The binder covers a largely nonpolar helix on the target, together with the loops at either end, where nonpolar side chains mix with polar and acidic ones. The target is an aminoglycoside phosphotransferase domain-containing protein from Penicillium, possibly just one domain of it, and the binder is a minibinder with three helices. Every structure and effect described here is computed, and none has been measured.

Target sequence: MTKFSSIAENLPDESVREMNFLDSSFFKEPSKSLPTPAQVRALSTDIHANPQPQPVVFEECEVFVKFGPYVTVAEAQCLWMIKRTFGNEIPVPEIFGWRVDEENYVFLYMELIQGQTLQDGWNELDS

Starting binder: MSVEEEIDKIMDKLEKSRKDRNNSKGREEYRTGMSELLALVSQPGGLDDSDYAYLLKKLKKLAKN

In silico complex, binder last:
């Protein structure tokens, strides 16, 4: 086996419409599934009125979902690379996966971090 | 400065300082570059698709070294 098992060689394939990062902390429990785009859309009241819809939080599974017509999978790939390259030295959220739905909206699923929502940011949780 | 120029500045700093962490200046520049990278990807409005593609190319280069 060569020593070329680099982060770049394992880059998530951008053409996949339903990506699960199975090595992420979310999927340590194999029975877990990411919320669907339909579930995300049901919680968004402004997706059709706002070209930059507000992110949706699923507190029970601790997932933050960024989505919209201008969101791209390249952002997920960048977050994946940054986390793997720098580890905890840069507090970027861990990316769990993505979905591209029938309207070609991209849904990015990531770690819920303190201060990612306006409410959490204003309340400042100790850590 | 354009977004691509900002990406170049940050990634060049990280690439060079990653190899020169034997001293406090190199380590400081590395941490500064990481902070700048975080700010870049966290900014409101975000980066457009071409900016993310450019950043991804630079991240791939850094990760190979």
């Amino acid at each position: 086996m060569t020593k070329f098992s680099s982060i770049a060689e394992n880059l998530p394939d951008e053409s996949v419409r339903e990506m699960n990062f199975l090595d992420s902390s979310f999927f340590k429990e194999p029975s877990k599934s990411l919320p669907t785009p339909a579930q995300v859309r049901a919680l968004s009241t402004d997706i059709h009125a706002n070209p930059q819809p507000q992110p949706v939080v699923f507190e029970e599974c601790e997932v933050f979902v960024k989505f919209g017509p201008y969101v791209t999978v390249a952002e997920a790939q960048c977050l994946w690379m940054i986390k793997r390259t720098f580890g905890n030295e840069i507090p970027v959220p861990e990316i769990f996966g993505w979905r591209v739905d029938e309207e070609n909206y991209v849904f990015l699923y990531m770690e819920l971090i303190q201060g990612q929502t306006l409410q959490d940011g204003w309340n400042e949780l100790d850590s | 400065m354009s977004v691509e120029e900002e990406i170049d500045k940050i990634m060049d700093k990280l690439e060079k300082s990653r190899k020169d962490r034997n001293n406090s200046k190199g380590r400081e520049e590395y941490r500064t570059g990481m902070s700048e990278l975080l700010a870049l990807v966290s900014q409101p409005g975000g980066l457009d698709d071409s900016d993310y593609a450019y950043l991804l190319k630079k991240l791939k280069k850094l990760a190979k070294n």

The target helix runs from about Ala74 to Phe86, with Thr72 just before it and Glu89, Ile90 and Pro91 just after. The binder's third helix lies along it, the second covers its far end and the following loop, and the first reaches in at Phe86. Each design is made from the best design so far and compared with it.

## Design 1: L14Y/L37V

Binder Leu14 rests on target Phe86, and binder Leu37 sits against Ile82, Phe86 and Ile90. Following L14Y/L37V, the complex shows greatly impaired predicted binding, so the starting design stays. No reliable bound arrangement emerges. Enlarging one leucine and shortening the other may spoil the fit around Phe86, though their effects cannot be separated here.

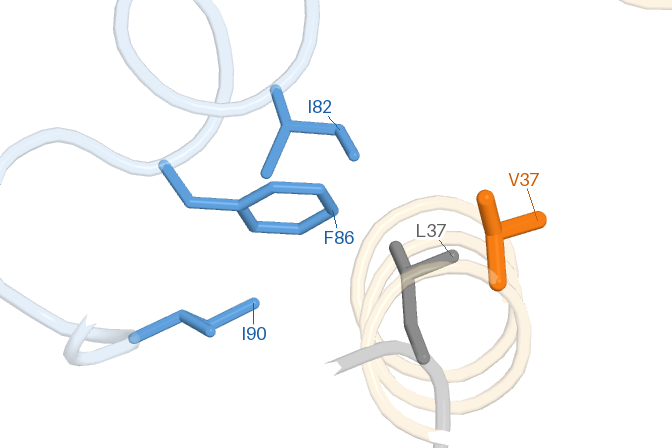
L37V beside target Ile82, Phe86 and Ile90, with the old side chain in gray, the new one in orange and target residues in blue. The close-ups each come from a single predicted structure, whose polar contacts are dashed; the text counts only contacts that most of the models share.

## Design 2: K60Y

Lys60, on the binder's third helix, touches target Ala8. The prediction for K60Y against this target is unfavorable, and the lysine stays. The tyrosine lies on target Met81 instead, while binder Arg21 gains a salt bridge to target Glu89. These contacts look reasonable and do not explain the loss.

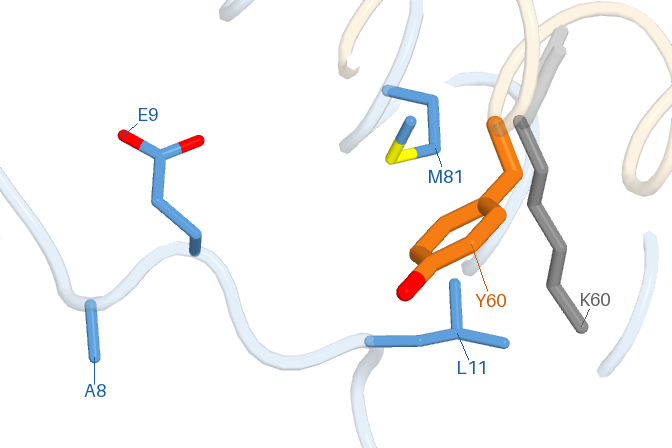
K60Y with target Ala8, Glu9, Leu11 and Met81.

## Design 3: L37W

This substitution changes only binder Leu37, in the second helix, where it meets target Ile82, Phe86 and Ile90. For this binder, L37W is predicted to hinder binding severely, and it is dropped. The binder finds no convincing position on the target. Since the valine design also lost its position, I suspect this nonpolar cluster has room for something close to leucine in size and shape.

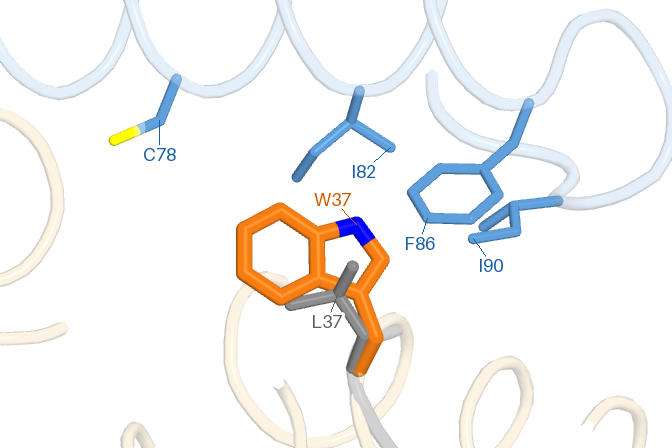
L37W laid onto the earlier design's pose, with target Cys78, Ile82, Phe86 and Ile90.

## Design 4: L14R

Leu14 is the first helix's contact with target Phe86. With L14R, modelled binding suffers badly, so leucine remains. Arginine still reaches Phe86, but binder Tyr30 leaves that ring for target Glu89. A long, charged side chain probably disturbs the nonpolar packing around the phenylalanine.

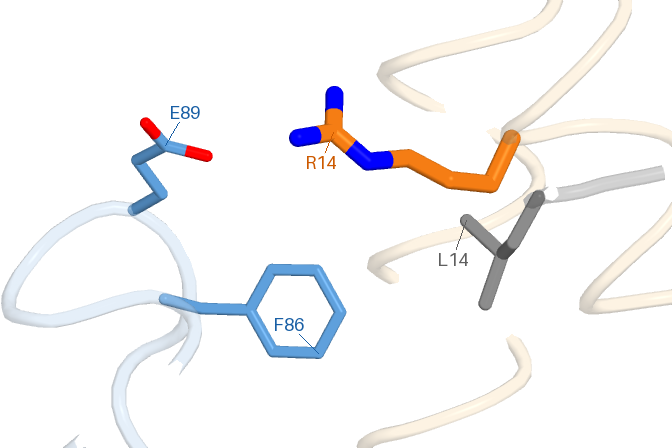
L14R with target Phe86 and Glu89.

## Design 5: D49H

Asp49, at the start of the binder's third helix, lies against target Thr72. My reading of the prediction is that D49H strengthens binding, and this becomes the best design so far. Histidine keeps the contact and adds a hydrogen bond to Thr72. Its ring offers both a packing surface and a polar partner, which plausibly suits a threonine. Removing a negative charge near target Glu75 may also help.

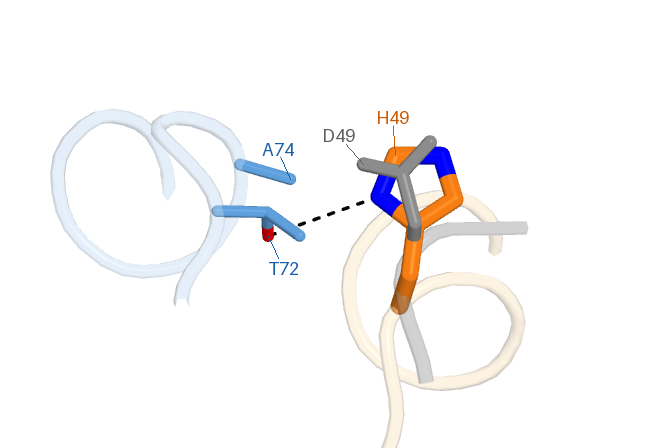
D49H with target Thr72 and Ala74.

## Design 6: Y52H/L59M

Binder Tyr52 covers target Ala74, Glu75 and Cys78, and in the current model it hydrogen-bonds to Glu75. Binder Leu59 meets target Cys78, Met81 and Ile82. Following Y52H/L59M, computed binding is much weaker, and neither substitution is kept.

His52 retains the tyrosine's neighbors without the hydrogen bond, and Met59 loses Cys78. The whole binder shifts: its Val41 gains target Cys78 and Leu79, while its Leu37, Leu38 and His49 lose target Ile90, Pro91 and Thr72, respectively. Either substitution could be unseating the third helix.

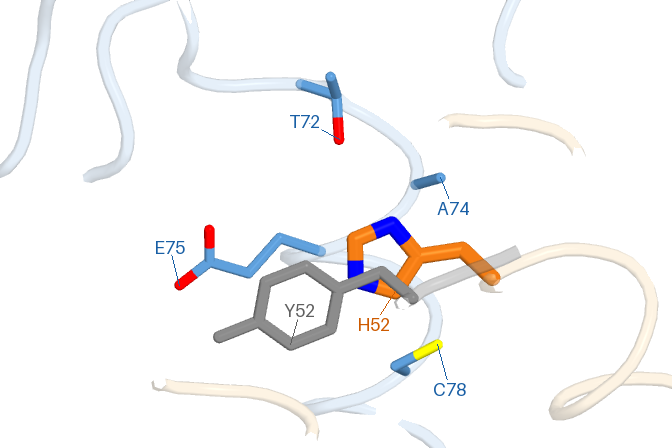
Y52H with target Thr72, Ala74, Glu75 and Cys78.

## Design 7: Y52M

Here binder Tyr52 changes alone, at its site over target Ala74, Glu75 and Cys78. Y52M comes out as strongly unfavorable in the prediction and is set aside. Methionine touches the same residues but makes no hydrogen bond to Glu75, and binder Lys60 picks up target Met81. A flexible chain is probably a poor replacement for a broad, rigid ring, even when it reaches the same neighbors.

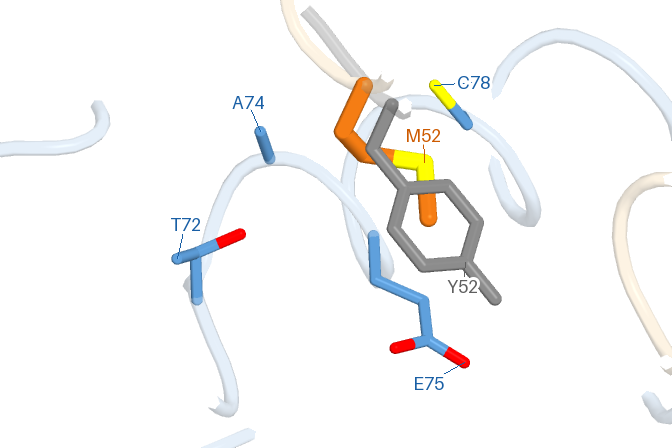
Y52M with target Thr72, Ala74, Glu75 and Cys78.

## Design 8: L59R

Binder Leu59 faces the middle of the target helix, at Cys78, Met81 and Ile82. For this binder, L59R is expected to hinder binding greatly, so it goes no further. The model gives no dependable complex. The likely cost is burying a charge among nonpolar side chains that cannot compensate for the water it loses.

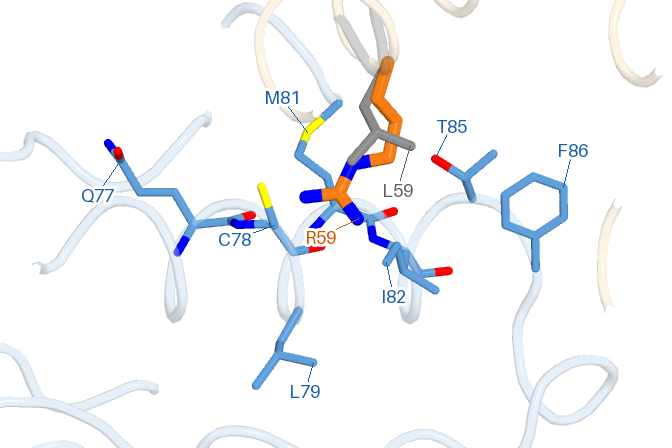
L59R laid onto the earlier design's pose, with target residues including Cys78, Met81, Ile82 and Phe86.

## Design 9: L55G

Leu55, a turn earlier in the binder's third helix, presses on target Cys78. With L55G, predicted binding suffers, and the leucine is retained. Glycine only grazes Cys78, and binder Ala63 loses target Ile7, although binder Met34 and Lys60 gain target Trp122 and Met81. Removing the side chain probably leaves a gap, and glycine also tends to destabilize helices.

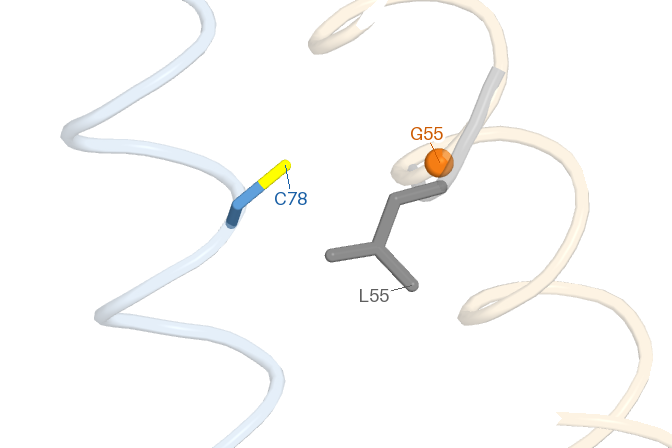
L55G with target Cys78.

## Design 10: S42L/H49L

Ser42, in the binder's second helix, just brushes target Leu118, while binder His49 packs against and hydrogen-bonds to target Thr72. From the model, I expect S42L/H49L to weaken binding, and the pair is discarded.

Leu42 reaches target Leu79 and Pro93, but Leu49 hardly meets Thr72 or Ala74. Binder Leu37 and Leu59 also lose target Ile90 and Cys78. Giving up the histidine's interaction is a plausible cause, though Leu42 could be displacing the binder too.

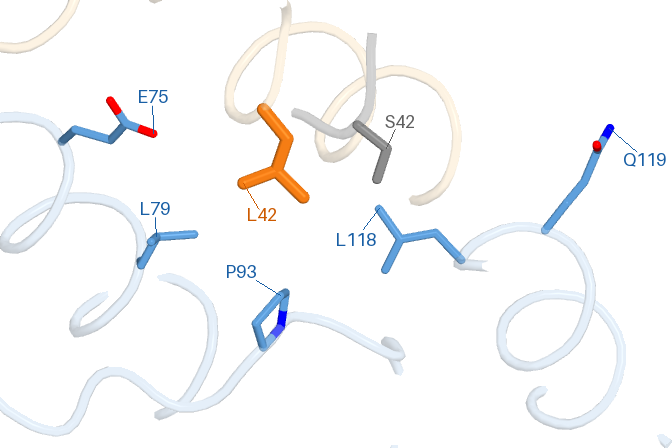
S42L with target Glu75, Leu79, Pro93, Leu118 and Gln119.

## Design 11: L14Y/L55V

These binder leucines touch different parts of the target helix, Leu14 at Phe86 and Leu55 at Cys78. Following L14Y/L55V, the complex shows impaired binding in the prediction, and both leucines stay.

The new side chains keep those partners, but the second helix rearranges its contacts. Binder Tyr30, Leu37 and Leu38 lose target Phe86, Ile90 and Pro91, while binder Ser42 gains a backbone hydrogen bond with target Lys66. The shared L14Y is milder in this pairing than in design 1, hinting that L37V mattered there, although the parent designs differ.

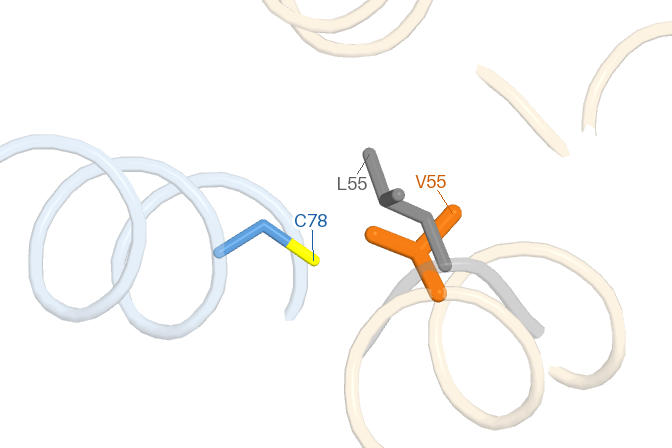
L55V with target Cys78.

## Design 12: L62Y

Leu62, near the end of the binder's third helix, touches target Phe86. L62Y is computed to be favorable against this target, making it the best design so far. Tyrosine keeps Phe86 and extends to Thr85, although binder Ala63 loses target Ile7. The larger ring probably covers the end of the target helix more fully, at an edge where its hydroxyl could stay in water.

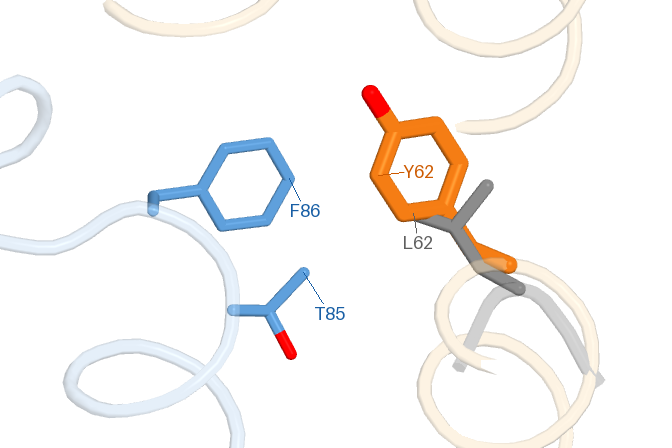
L62Y with target Thr85 and Phe86.

## Design 13: L55N

Binder Leu55 still lies on target Cys78. For this binder, L55N sharply hinders predicted binding and is not carried forward. No well-defined binding mode remains. Asparagine is near leucine in size, but its amide needs hydrogen-bond partners. Taken with the glycine and valine designs, this suggests a need for a full-sized nonpolar side chain that sits well in a helix.

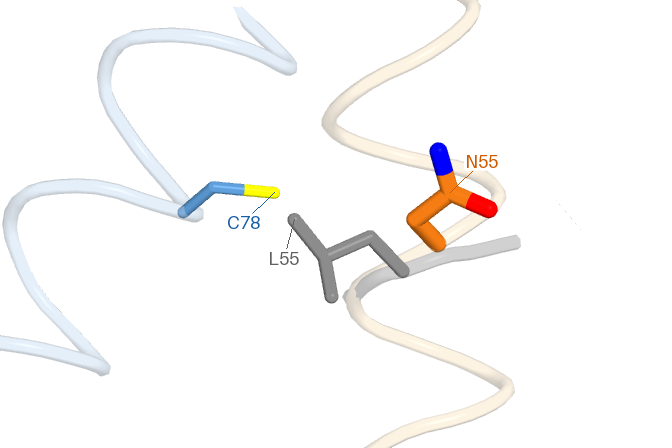
L55N laid onto the earlier design's pose, with target Cys78.

## Design 14: R21Y

Arg21, in a binder loop, forms a salt bridge with target Glu89 in the current model. With R21Y, computed binding is essentially unaffected, and the arginine stays. Tyrosine makes no lasting contact with the target. The bridge therefore seems to be worth little, as is common for exposed ion pairs on flexible loops.

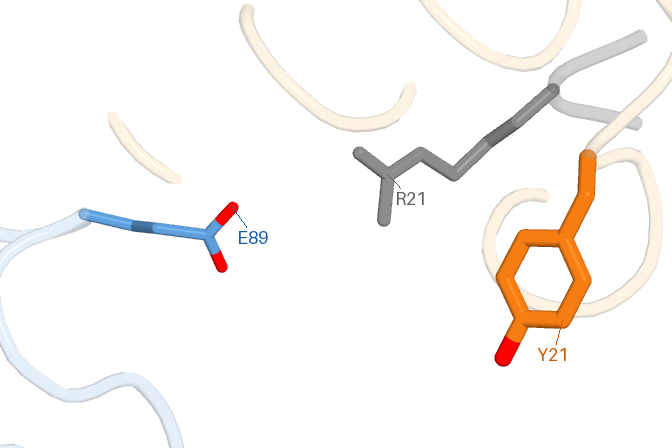
R21Y with target Glu89.

## Design 15: S24K/M34K

Both positions are in the binder's second helix: Ser24 has no regular target partner, and Met34 lies against target Phe86, Glu89 and Ile90. I read the model as saying that S24K/M34K strengthens binding, and it becomes the best design so far.

Lys24 stays clear of the target. Lys34 preserves the methionine's contacts and adds a salt bridge to Glu89, which also gains a hydrogen bond from binder Tyr30. Binder Leu56 loses target Leu11. Lysine suits this boundary, since its hydrocarbon stem can pack while its tip meets the acid. That makes Lys34 the likelier contributor, but the two substitutions are not tested apart.

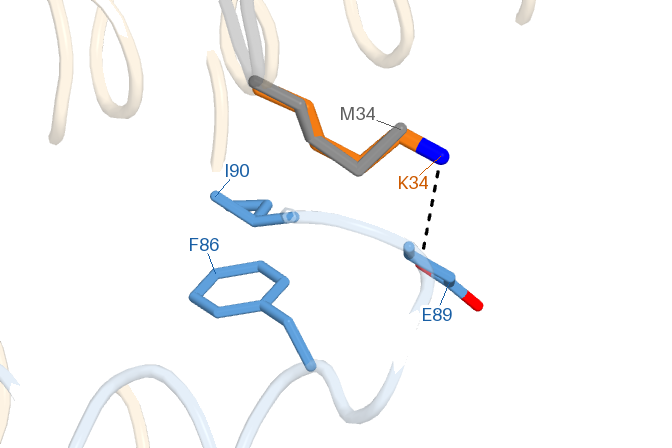
M34K with target Phe86, Glu89 and Ile90.

## Design 16: N23S/Y52W

Binder Asn23 is a loop residue with no consistent target contact, and binder Tyr52 covers target Ala74, Glu75 and Cys78. Following N23S/Y52W, predicted binding is about unchanged, so the pair is not adopted. Ser23 remains out of contact, and tryptophan covers the same residues as tyrosine. Another large aromatic ring apparently serves here, without the tyrosine hydroxyl.

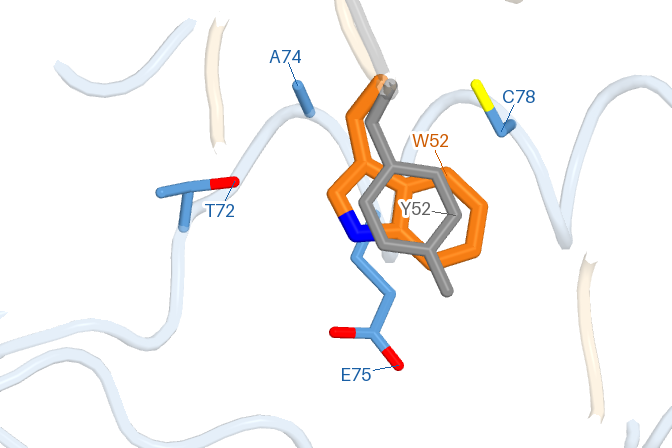
Y52W with target Thr72, Ala74, Glu75 and Cys78.

## Design 17: L38Y/Y52W

Binder Leu38 rests on target Ile90 and Pro91, and binder Tyr52 on Ala74, Glu75 and Cys78. L38Y/Y52W has no clear effect on modelled binding, and the best design so far stands. Trp52 again keeps the tyrosine's partners, Tyr38 extends to target Val92, and binder Val41 gains target Leu79. There seems to be room beside this loop, but the added contacts bring no net benefit.

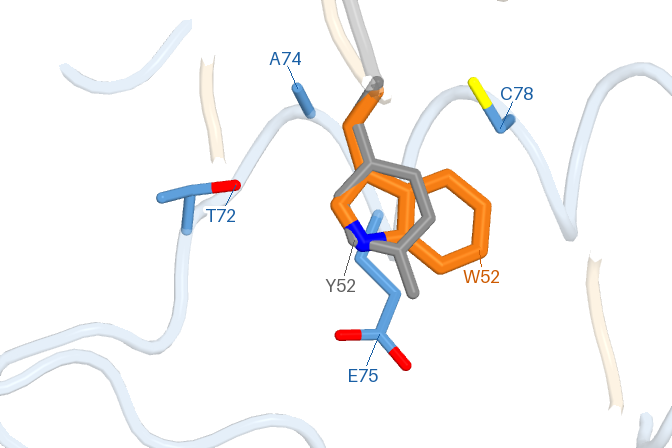
Y52W with target Thr72, Ala74, Glu75 and Cys78.

## Design 18: Y52I

This substitution again replaces binder Tyr52 over target Ala74, Glu75 and Cys78. For this binder, Y52I is predicted to hinder binding, and tyrosine stays. Isoleucine no longer reaches Cys78, and binder His49 loses its packing on target Thr72. Across the histidine, methionine, tryptophan and isoleucine designs, the simplest inference is that this site needs a large aromatic surface.

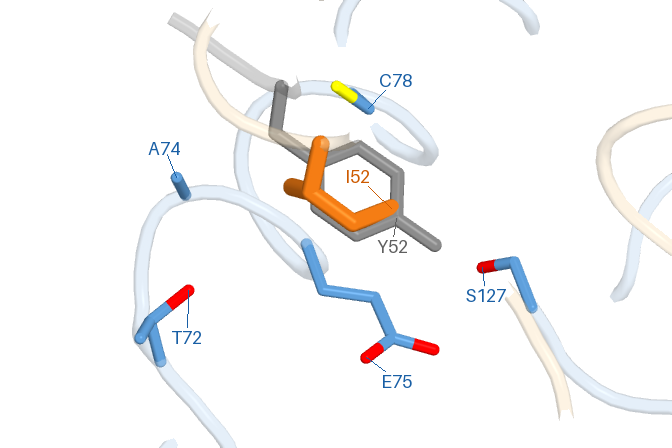
Y52I with target Thr72, Ala74, Glu75, Cys78 and Ser127.

## The final design and what the target favors

The best design overall is design 15, carrying S24K/M34K/D49H/L62Y. It is predicted to bind far better than the starting binder, and its interface is modelled with confidence.

Final binder: MSVEEEIDKIMDKLEKSRKDRNNKKGREEYRTGKSELLALVSQPGGLDHSDYAYLLKKLKKYAKN

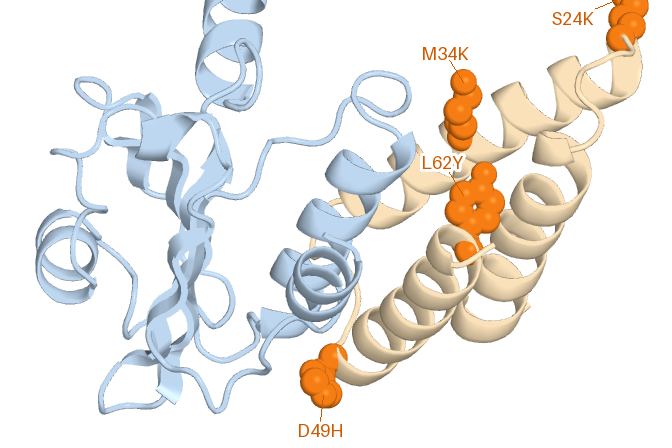
The whole final complex, with the target in pale blue, the binder in pale orange and side chains that differ from the start as orange spheres.

The predictions favor a closely fitted nonpolar center. Binder Leu55 and Leu59 cover the target's Cys78, Met81 and Ile82 stretch, while binder Leu14 and Leu37 gather around target Phe86. Leucine is the best residue tried at each. The changes to avoid are a charge at 14 or 59, glycine or a polar amide at 55, and great bulk at 37.

Toward the ends of the target helix, the predictions favor rings on the binder: histidine at 49 against Thr72, tyrosine or tryptophan at 52 over Ala74, Glu75 and Cys78, and tyrosine at 62 on Thr85 and Phe86. Smaller or nonaromatic side chains at 52 fare poorly, as does tyrosine in place of Lys60.

At the target's Glu89 loop, the favored design has a lysine at binder position 34 that both packs and pairs with the acid, although it shares the credit with Lys24. Extra bulk at binder position 38 and the salt bridge from binder Arg21 appear to matter little to predicted binding.